# Mutations at the interface of an antibody Fv and a lysozyme inhibitor domain

A phenylalanine on a β-strand lies at the heart of the site considered here, in a hydrophobic patch bordered by aspartates. The target is a C-type lysozyme inhibitor domain-containing protein from Paracoccaceae, possibly represented by a single domain, and the binder is an antibody Fv.

Target sequence: MRYLLLSLLLATPALAESQRDGFTCAVLRSCDLQGTCTEGGEGFDLAFLGGGLEVAMNGDHLSPVYDGVLQTAAWESAGRIYQLRFTGDGAGLLTASPVEGSADEAALMTIHCSPE

Starting Fv: VH: DVQLQESGPSLVKPSQTLSLTCSVTGDSIENRVWSWIRKFPGNRLEYMGYVMQPGLNGYNPSLKSRISITRDTSKNQYYLDLNSVTTEDTATYYCANLKRGYWGQGTLVTVSA VL: DIVLTQSPATLSVTPGNSVSLSCRASQSVETRLHWYQQKSHESPRLLIKAASTRVSGIPSRFSGSGSGTDFTLSINSVETEDFGMYFCQQNKGEHHTFGGGTKLEIK

The two are predicted to dock like this:
């Protein structure tokens, strides 16, 4: 009985997340190297904490190096390497390429990030 | 306690630029999303846009051609510039951090010849 | 842009009674729908975030429900301090938008 009550006193992830100002990012358009484009796609989340960038994508939580001057970051998730560049007004470019495989499998995406 | 305070002119002539300052005390403006919202006569609210870091900003598409939101971390302030105003820009302007529920008290700006 | 339609535009209520305010989105905002209160001569106050999460310090008589396109703010046993404007706001779309508001006034 008493052990169930004690487990409720531990800090939760929601308390840690309240210290961030986050962004929800949507994929607007995704194009392959053959010029075939689709609208939409799986979204992801970003947040800034302590001068660094946090990424939540594909169930992963990542803390890539963020270059504030170039406004860029790169990370790996679900077998792909992503490169992000903010272009202003909520917009950005996101590339994805396989960790292993042909560069012909790369994609270029336009994204839009809005504050939460 | 975090406090936001708007400052700037209360009267602006048509075709001029409306410039407002938000002074933030009790927290650093770095790594936070800072927004401008306005309330028109008739109680309609409009989200104007935000700034977080240089180059990381976003604007309401209806305002995109004439709005700029910037910041100065050394003064812990952020700013609204709205170009080419008309009488339809008459509103109470608020600075805010929406996620945390921080709002300034608002400043009425009248656009009139 | 995602249009938020609030109804009714005005709601008259006797203190002690309960009310529900509606917000309908033109497309799904999932749970990214927030409720604000604005009393005369005051700044907006965040009541409910993410459709149903009451902000710390907000009385328990306020509650939010819904997901997708249909959302409700409920006020159980309205108090005299509750009269004023209520706005919904979404942050799912590319651009944030507010609803047109519901005025809650004494009957």
């Amino acid at each position: 009985m008493r052990y169930l009550l004690l487990s409720l006193l531990l800090a939760t992830p929601a308390l840690a997340e309240s210290q961030r100002d986050g962004f929800t990012c949507a994929v607007l358009r995704s194009c392959d190297l053959q010029g075939t484009c689709t609208e939409g796609g799986e979204g992801f989340d970003l947040a800034f904490l302590g001068g660094g960038l946090e990424v939540a994508m594909n169930g992963d939580h990542l803390s890539p190096v963020y270059d504030g001057v170039l406004q860029t970051a790169a990370w790996e998730s679900a077998g792909r390497i992503y490169q992000l560049r903010f272009t202003g007004d909520g917009a950005g470019l996101l590339t994805a390429s396989p960790v292993e495989g042909s560069a012909d499998e790369a994609a270029l995406m336009t994204i839009h990030c809005s504050p939460e | 306690d975090v406090q936001l305070q708007e400052s700037g002119p209360s009267l602006v002539k048509p075709s001029q630029t409306l410039s407002l300052t938000c002074s933030v005390t009790g927290d650093s403006i770095e790594n936070r999303v800072w927004s401008w919202i306005r309330k028109f006569p008739g109680n309609r609210l409009e989200y104007m846009g935000y700034v977080m870091q240089p180059g990381l900003n976003g604007y309401n598409p209806s305002l995109k051609s004439r709005i700029s939101i910037t910041r100065d971390t050394s003064k812990n302030q952020y700013y609204l510039d709205l170009n080419s105003v008309t009488t339809e820009d008459t509103a109470t302007y608020y600075c805010a951090n929406l996620k945390r529920g921080y709002w300034g008290q608002g400043t009425l700006v009248t656009v009139s010849a | 842009d995602i249009v938020l339609t609030q109804s009714p535009a005005t709601l008259s209520v006797t203190p002690g009674n309960s009310v529900s305010l509606s917000c309908r989105a033109s497309q799904s905002v999932e749970t990214r729908l927030h409720w604000y209160q604005q009393k005369s001569h005051e700044s907006p106050r965040l009541l409910i975030k993410a459709a149903s999460t009451r902000v710390s310090g907000i009385p328990s008589r306020f509650s939010g429900s819904g997901s997708g396109t249909d959302f409700t703010l409920s006020i159980n046993s309205v108090e005299t301090e509750d009269f004023g404007m209520y706005f919904c706001q979404q942050n799912k779309g590319e651009h944030h938008t507010f609803g047109g508001g519901t005025k809650l006034e004494i009957k």

All structures and binding outcomes are computed, and none is measured. Numbering runs sequentially along each chain and follows no antibody scheme. Binder residues are marked heavy or light, and all others belong to the target. Each variant is compared with its parent, the best design at that point.

In the starting model, heavy Val33, Tyr50, Met52 and Leu56 gather around target Phe23. Heavy Arg100 forms a salt bridge with Asp21, heavy Lys64 pairs with Asp89, and CDR-L3 lies along the target's C-terminal residues.

## 1. Heavy Gly58Ser and light Arg32Asn

Heavy Gly58Ser with light Arg32Asn does essentially nothing to predicted binding. In CDR-H2, the serine donates a hydrogen bond to Asp89, which the glycine only grazes. In CDR-L1, the shorter asparagine gives up the arginine's hydrogen bond and packing with Thr24. Gain and loss may cancel, or both may be minor. The starting design remains the parent.

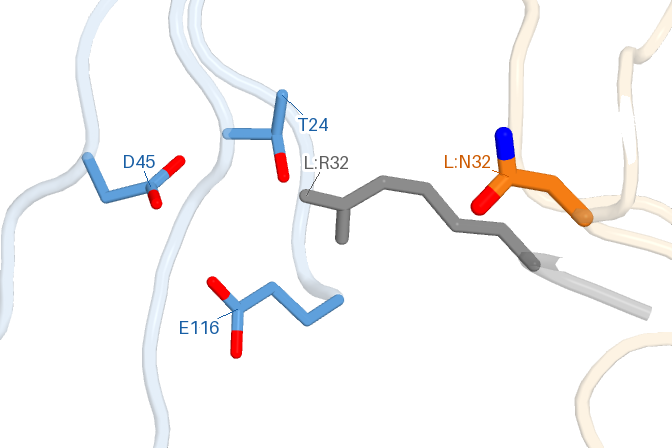
Light Arg32Asn is shown with the old side chain in gray, the new one in orange, and target Thr24, Asp45 and Glu116 in blue. Only one of the repeated predictions is pictured each time, with dashes for its possible hydrogen bonds; the text counts only contacts that most of the models share.

## 2. Heavy Tyr50Val and heavy Asn97Val

If heavy Tyr50Val and heavy Asn97Val go ahead, the parent is expected to be by far the better binder. The tyrosine ring in CDR-H2 rests on Phe23 and Pro115, and the asparagine in CDR-H3 hydrogen-bonds to Asp21. Valine has neither the reach of the first nor the polarity of the second. The variant cannot be placed reliably on the target, so its own contacts are unknown.

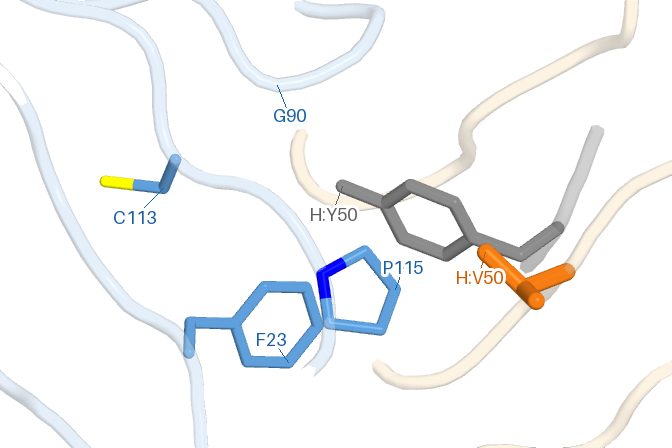
Heavy Tyr50Val is shown with target Phe23, Gly90, Cys113 and Pro115.

## 3. Heavy Asn31Thr and light Asn91Glu

Heavy Asn31Thr and light Asn91Glu are predicted to leave the binder about as potent as the parent. The threonine in CDR-H1 settles against Gly51, which the asparagine only brushes, and light position 91 contacts Glu116 with either side chain. Elsewhere, salt bridges to Glu17 and Asp21 appear while hydrogen bonds to Gln19, Arg20 and Asp21 disappear, suggesting an even exchange. Neither mutation is kept.

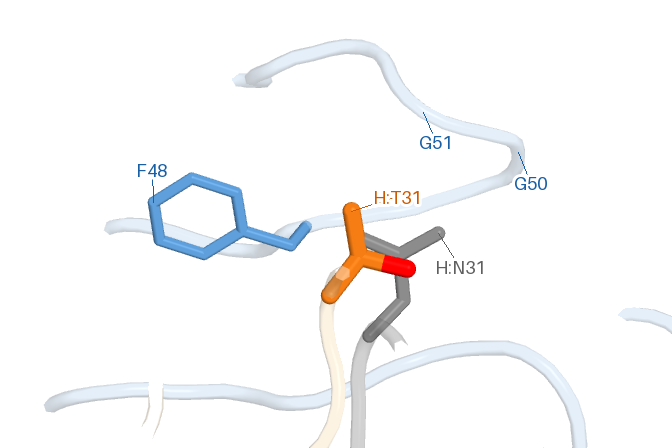
Heavy Asn31Thr is shown with target Phe48, Gly50 and Gly51.

## 4. Heavy Tyr59Phe and light Arg32Glu

The binder bearing heavy Tyr59Phe and light Arg32Glu outperforms the parent in the prediction and replaces it. The phenylalanine preserves the tyrosine's packing and backbone hydrogen bond with Asp89, so the hydroxyl appears dispensable. The glutamate loses the arginine's hold on Thr24 and finds no lasting partner, and hydrogen bonds to Gln19, Asp21 and Ser114 also lapse. These contacts do not explain the gain, and neither mutation can be credited alone.

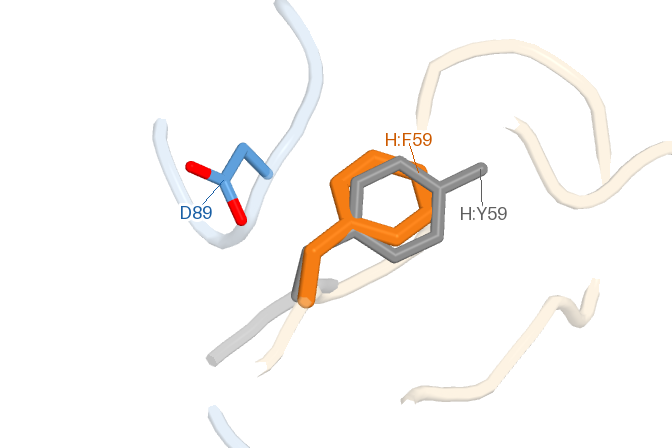
Heavy Tyr59Phe is shown with target Asp89.

## 5. Heavy Met52Phe and heavy Leu56Arg

Against the target, heavy Met52Phe with heavy Leu56Arg makes for a far worse predicted binder. The phenylalanine still meets Phe23 and Phe48, though no longer Asp21. The arginine keeps Phe48 but trades the leucine's contacts with Phe23 and Phe86 for hydrogen bonds to Tyr66 and Gln71, and the Fv shifts on the target. A charge plausibly suits this aromatic patch poorly, although this variant does not separate the two mutations.

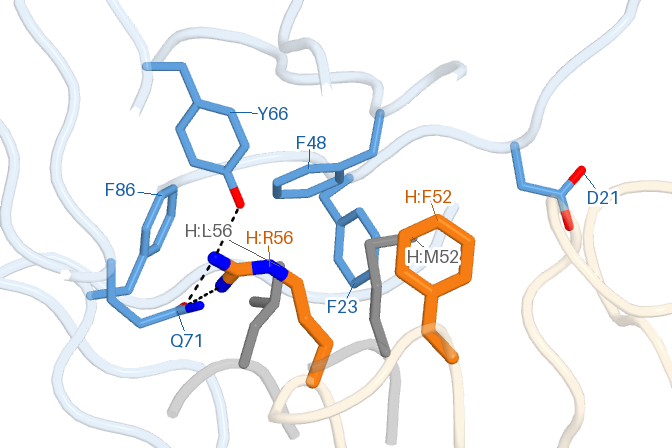
Heavy Leu56Arg and heavy Met52Phe are shown with target Phe23, Phe48, Tyr66, Gln71 and Phe86.

## 6. Heavy Val33Pro and heavy Gly55Pro

Heavy Val33Pro with heavy Gly55Pro sharply reduces predicted binding. In the parent, the valine backbone hydrogen-bonds to Asp21 and the glycine backbone to that of Gly88. Both bonds vanish, as expected for a residue without an amide hydrogen. Heavy Pro33 retains the valine's packing and heavy Pro55 reaches Gln71 and Phe86, but this apparently fails to compensate. Heavy Leu56 also parts from Phe23.

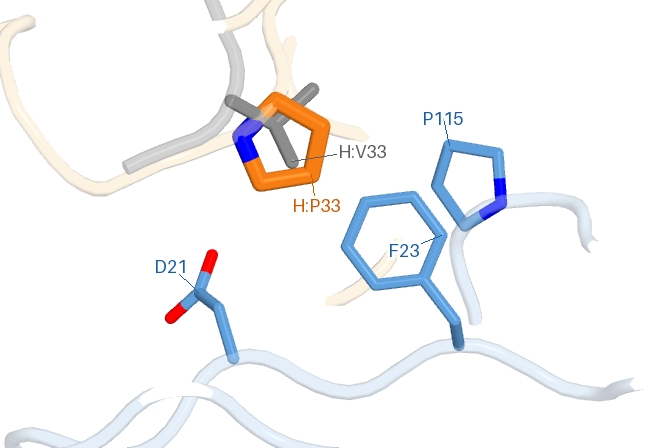
Heavy Val33Pro is shown with target Asp21, Phe23 and Pro115.

## 7. Heavy Gly58Arg

If heavy Gly58Arg is introduced, the parent is predicted to remain much the better binder. Where the glycine hardly meets the target, the arginine lies against Asp89 and His112 and hydrogen-bonds to the latter. However, heavy Gln53, Pro54 and Gly55 lose their bonds to Tyr66, Gln71 and Gly88. Since serine is tolerated in variant 1, the likely problem is a bulky side chain displacing CDR-H2.

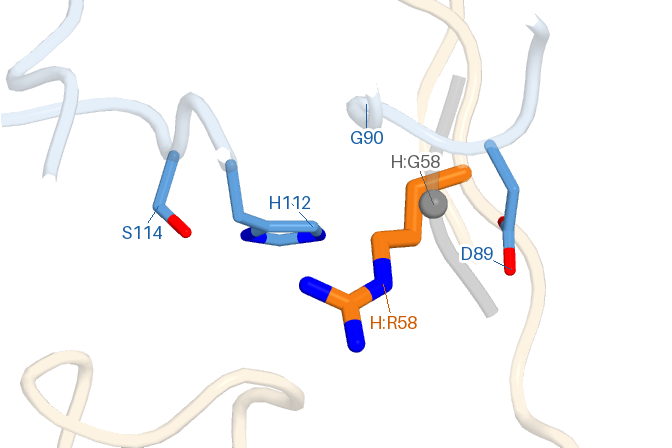
Heavy Gly58Arg is shown with target Asp89, Gly90, His112 and Ser114.

## 8. Heavy Phe59Gly

Heavy Phe59Gly is predicted to render the binder less potent than the parent. The packing and backbone hydrogen bond with Asp89 give way to a glancing contact. Tyrosine and phenylalanine both support these interactions, which suggests that a ring here steadies the main chain in a way that flexible glycine cannot.

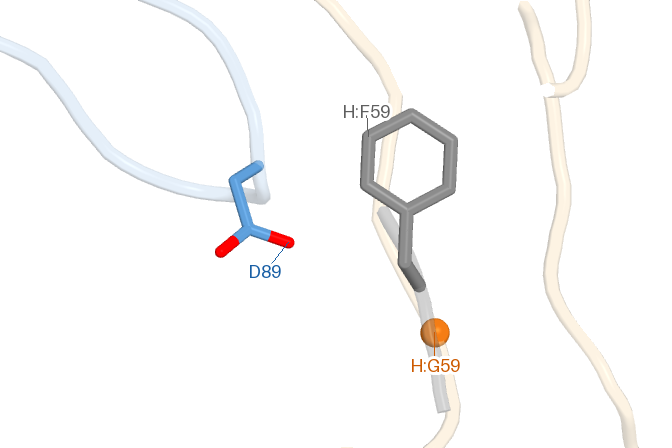
Heavy Phe59Gly is shown with target Asp89.

## 9. Heavy Gly55Arg

The binder bearing heavy Gly55Arg outperforms the parent in computed binding and becomes the new parent. The arginine keeps the glycine's backbone bond to Gly88 and extends across Gln71, Phe86 and Thr87, hydrogen-bonding to the backbones of Leu70 and Phe86. Its own backbone bonds to Gln71 as that of heavy Pro54 lets go. The added packing and hydrogen bonding probably outweigh any repulsion from nearby target Arg85.

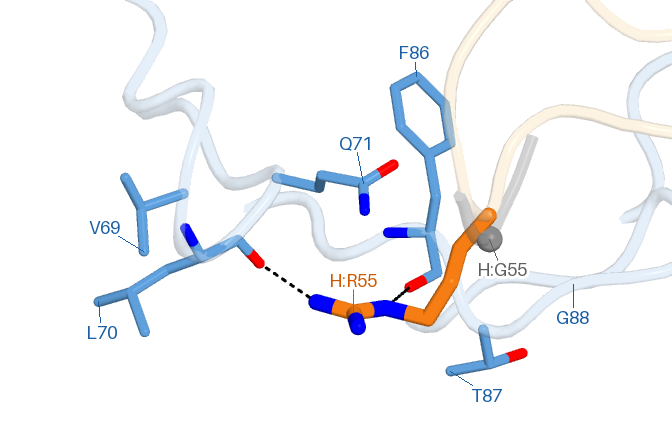
Heavy Gly55Arg is shown with target Val69, Leu70, Gln71, Phe86, Thr87 and Gly88.

## 10. Heavy Met52Phe and light Glu32Arg

Heavy Met52Phe with light Glu32Arg makes for a better predicted binder, and both mutations pass into the parent. The phenylalanine contacts Phe23 and Phe48 as the methionine does, perhaps with a firmer fit between rings. The restored arginine regains its hydrogen bond to Thr24 and lies against Glu116. Heavy Gln53 and Arg55 also gain bonds to Gln71. Credit cannot be divided, but tolerance of the phenylalanine points to heavy Leu56Arg as the likely liability in variant 5.

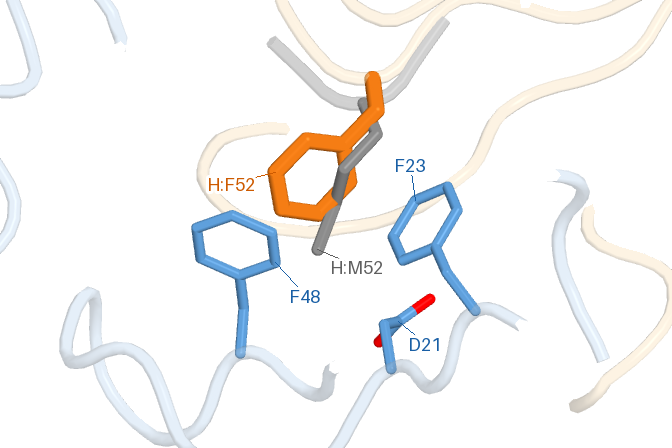
Heavy Met52Phe is shown with target Asp21, Phe23 and Phe48.

## 11. Heavy Lys99Tyr

Heavy Lys99Tyr greatly reduces modelled binding relative to the parent. The CDR-H3 lysine forms a salt bridge with Glu17, in a target helix, and hydrogen-bonds to the backbone of Arg20. The tyrosine offers only a hydrogen bond to Glu17. A neutral hydroxyl appears to be a poor substitute for a flexible positive charge at this acidic edge.

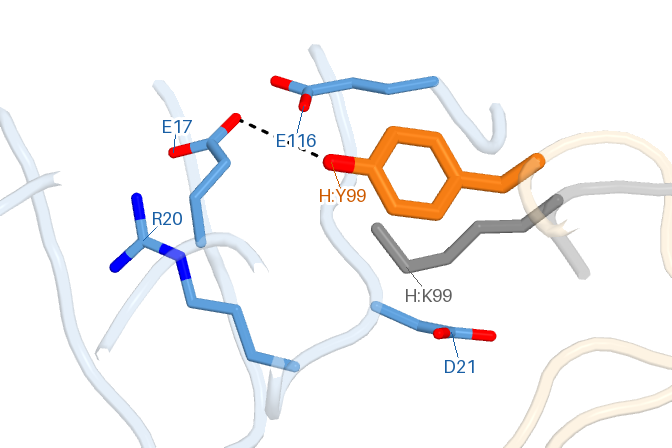
Heavy Lys99Tyr is shown with target Glu17, Arg20, Asp21 and Glu116.

## 12. Heavy Phe52Ala and heavy Asn57Thr

If heavy Phe52Ala and heavy Asn57Thr go ahead, the parent is expected to be the better binder. The alanine still touches Phe23 but falls short of Phe48, whereas the threonine reproduces the asparagine's hydrogen bonds to the backbones of Asp89 and Gly90. Neighbouring bonds to Val69 and Gln71 are lost. Removal of the ring is the likelier cause, although it is not tested alone.

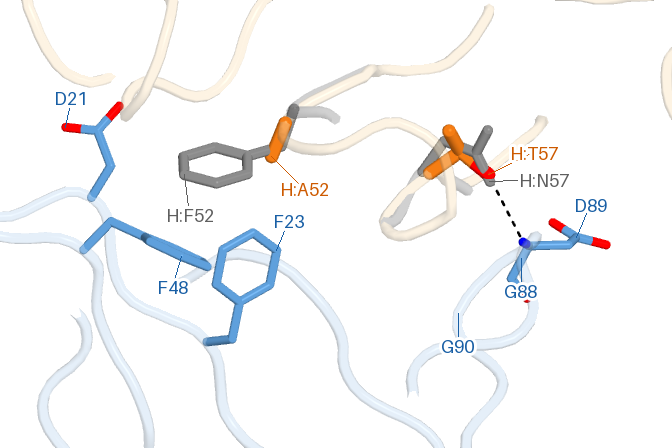
Heavy Asn57Thr and heavy Phe52Ala are shown with target Phe23, Phe48, Asp89 and Gly90.

## 13. Heavy Arg55Ile and heavy Gly58Glu

Heavy Arg55Ile and heavy Gly58Glu are predicted to render the binder far less potent. The isoleucine preserves the arginine's packing and its backbone bond to Gly88, but not the hydrogen bonds to Val69 and Gln71. The glutamate bonds to His112 while pressing a negative charge against Asp89, and heavy Phe59 loses its hold on that aspartate. Either mutation could contribute.

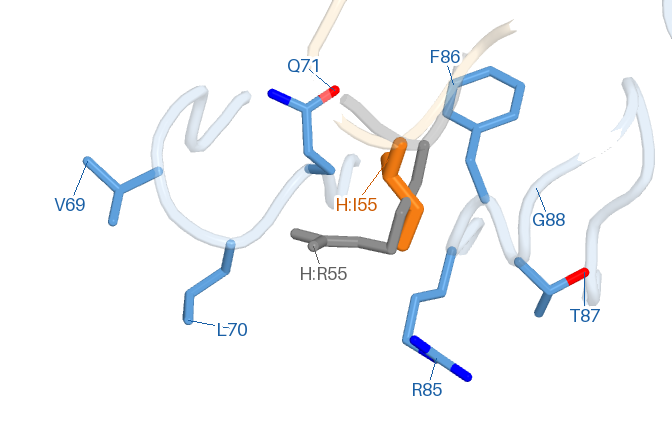
Heavy Arg55Ile is shown with target Val69, Gln71, Arg85, Phe86, Thr87 and Gly88.

## 14. Heavy Arg32Asn and heavy Tyr50Met

The binder bearing heavy Arg32Asn and heavy Tyr50Met underperforms the parent by a wide predicted margin. Heavy position 32 only skims the target before and after. The methionine keeps the tyrosine's contact with Pro115 but loses Phe23, and backbone bonds from heavy Val33 to Asp21 and heavy Asn57 to Asp89 disappear. The tyrosine ring may therefore help to seat the surrounding loops.

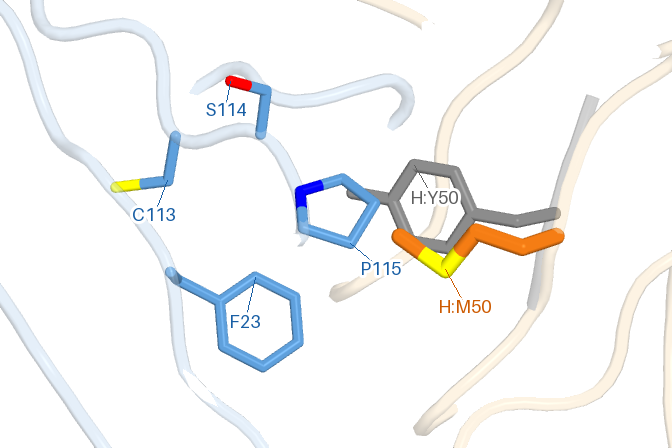
Heavy Tyr50Met is shown with target Phe23, Cys113, Ser114 and Pro115.

## 15. Heavy Arg32His

Heavy Arg32His makes for an essentially unchanged binder in the prediction and is not kept. The histidine lies against Gln19 and Asp21 and hydrogen-bonds to the aspartate, where the arginine makes only passing contact. The extra contacts bring no evident benefit, possibly because heavy Val33 and Arg100 already engage Asp21.

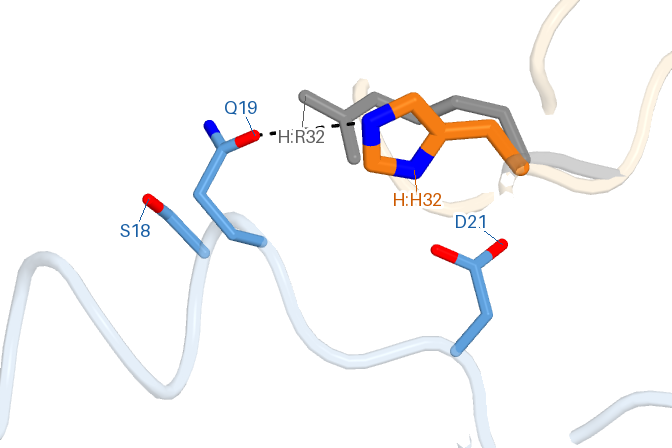
Heavy Arg32His is shown with target Ser18, Gln19 and Asp21.

## 16. Heavy Tyr50Ser and heavy Phe52Leu

Heavy Tyr50Ser with heavy Phe52Leu strongly reduces predicted binding. The leucine maintains contact with Phe23 and Phe48, but the small serine reaches only Pro115, and heavy Val33 slips off that proline. As in variant 14, the loss accompanies the separation of heavy position 50 from Phe23, though the leucine may contribute.

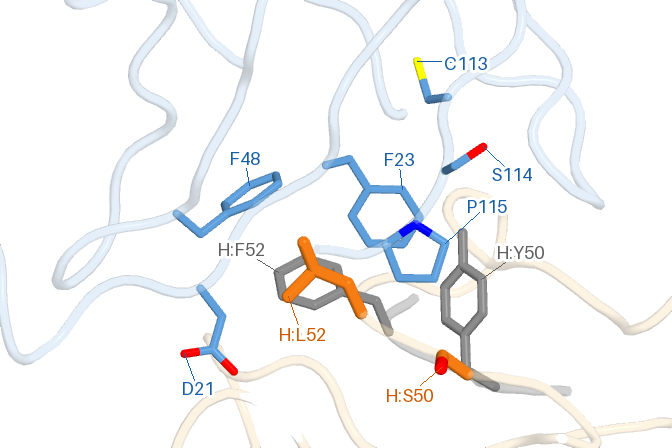
Heavy Phe52Leu and heavy Tyr50Ser are shown with target Asp21, Phe23, Phe48 and Pro115.

## 17. Heavy Tyr50Ile and heavy Leu56Arg

If heavy Tyr50Ile and heavy Leu56Arg are introduced, the parent is predicted to bind far better. No dependable binding arrangement emerges, so new contacts cannot be assigned. In the parent, both residues touch Phe23, with the tyrosine also covering Pro115 and the leucine Phe48 and Phe86. Removing a ring while adding a charge probably disrupts this hydrophobic centre.

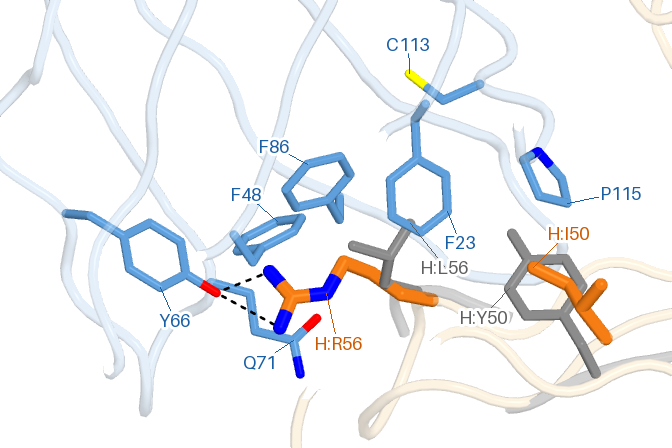
Heavy Leu56Arg and heavy Tyr50Ile are shown with target Phe23, Phe48, Phe86 and Pro115.

## The final design and the preferences of the site

The best design is variant 10, which is predicted to bind far better than the starting Fv and has a confidently modelled interface. It carries heavy Met52Phe, Gly55Arg and Tyr59Phe, with light position 32 back at its original arginine.

Final Fv: VH: DVQLQESGPSLVKPSQTLSLTCSVTGDSIENRVWSWIRKFPGNRLEYMGYVFQPRLNGFNPSLKSRISITRDTSKNQYYLDLNSVTTEDTATYYCANLKRGYWGQGTLVTVSA VL: DIVLTQSPATLSVTPGNSVSLSCRASQSVETRLHWYQQKSHESPRLLIKAASTRVSGIPSRFSGSGSGTDFTLSINSVETEDFGMYFCQQNKGEHHTFGGGTKLEIK

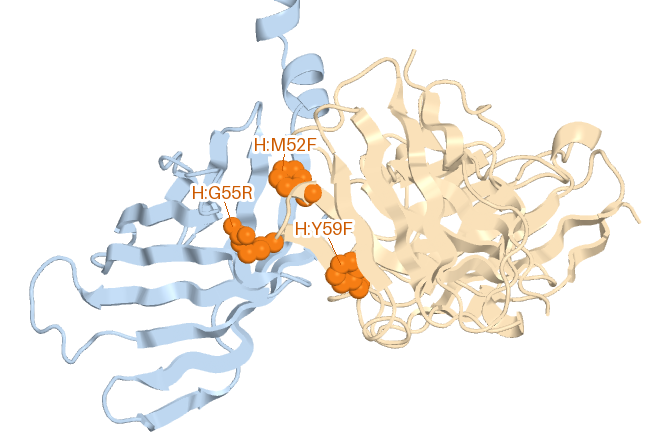
The whole final complex is shown with the target in pale blue, the binder in pale orange, and the side chains that differ from the start as orange spheres.

The predictions favor hydrophobic cover for target Phe23, Phe48, Phe86 and Pro115. This comes from heavy Val33, the ring of heavy Tyr50, a large nonpolar residue at heavy 52, and heavy Leu56. Every variant that replaces the tyrosine or leucine fares far worse, although each carries a second mutation.

Around this centre, the predictions favor arginine at heavy 55, which is long enough to lie over Gln71 and Phe86 and reach the target backbone, and lysine at heavy 99, opposite Glu17. They also favor an aromatic residue at heavy 59 and a small one at heavy 58, both beside Asp89. The salt bridges of heavy Lys64 and Arg100 are present in the final model but untested, while heavy 31, heavy 32, light 32 and light 91 appear more permissive.

The changes to avoid, on these predictions, are a charge within the aromatic patch, loss of the rings covering it, bulk at heavy 58, and proline where the backbone bonds to Asp21 or Gly88. New contacts appear most useful when they leave the central packing and the backbone pairing of CDR-H2 intact.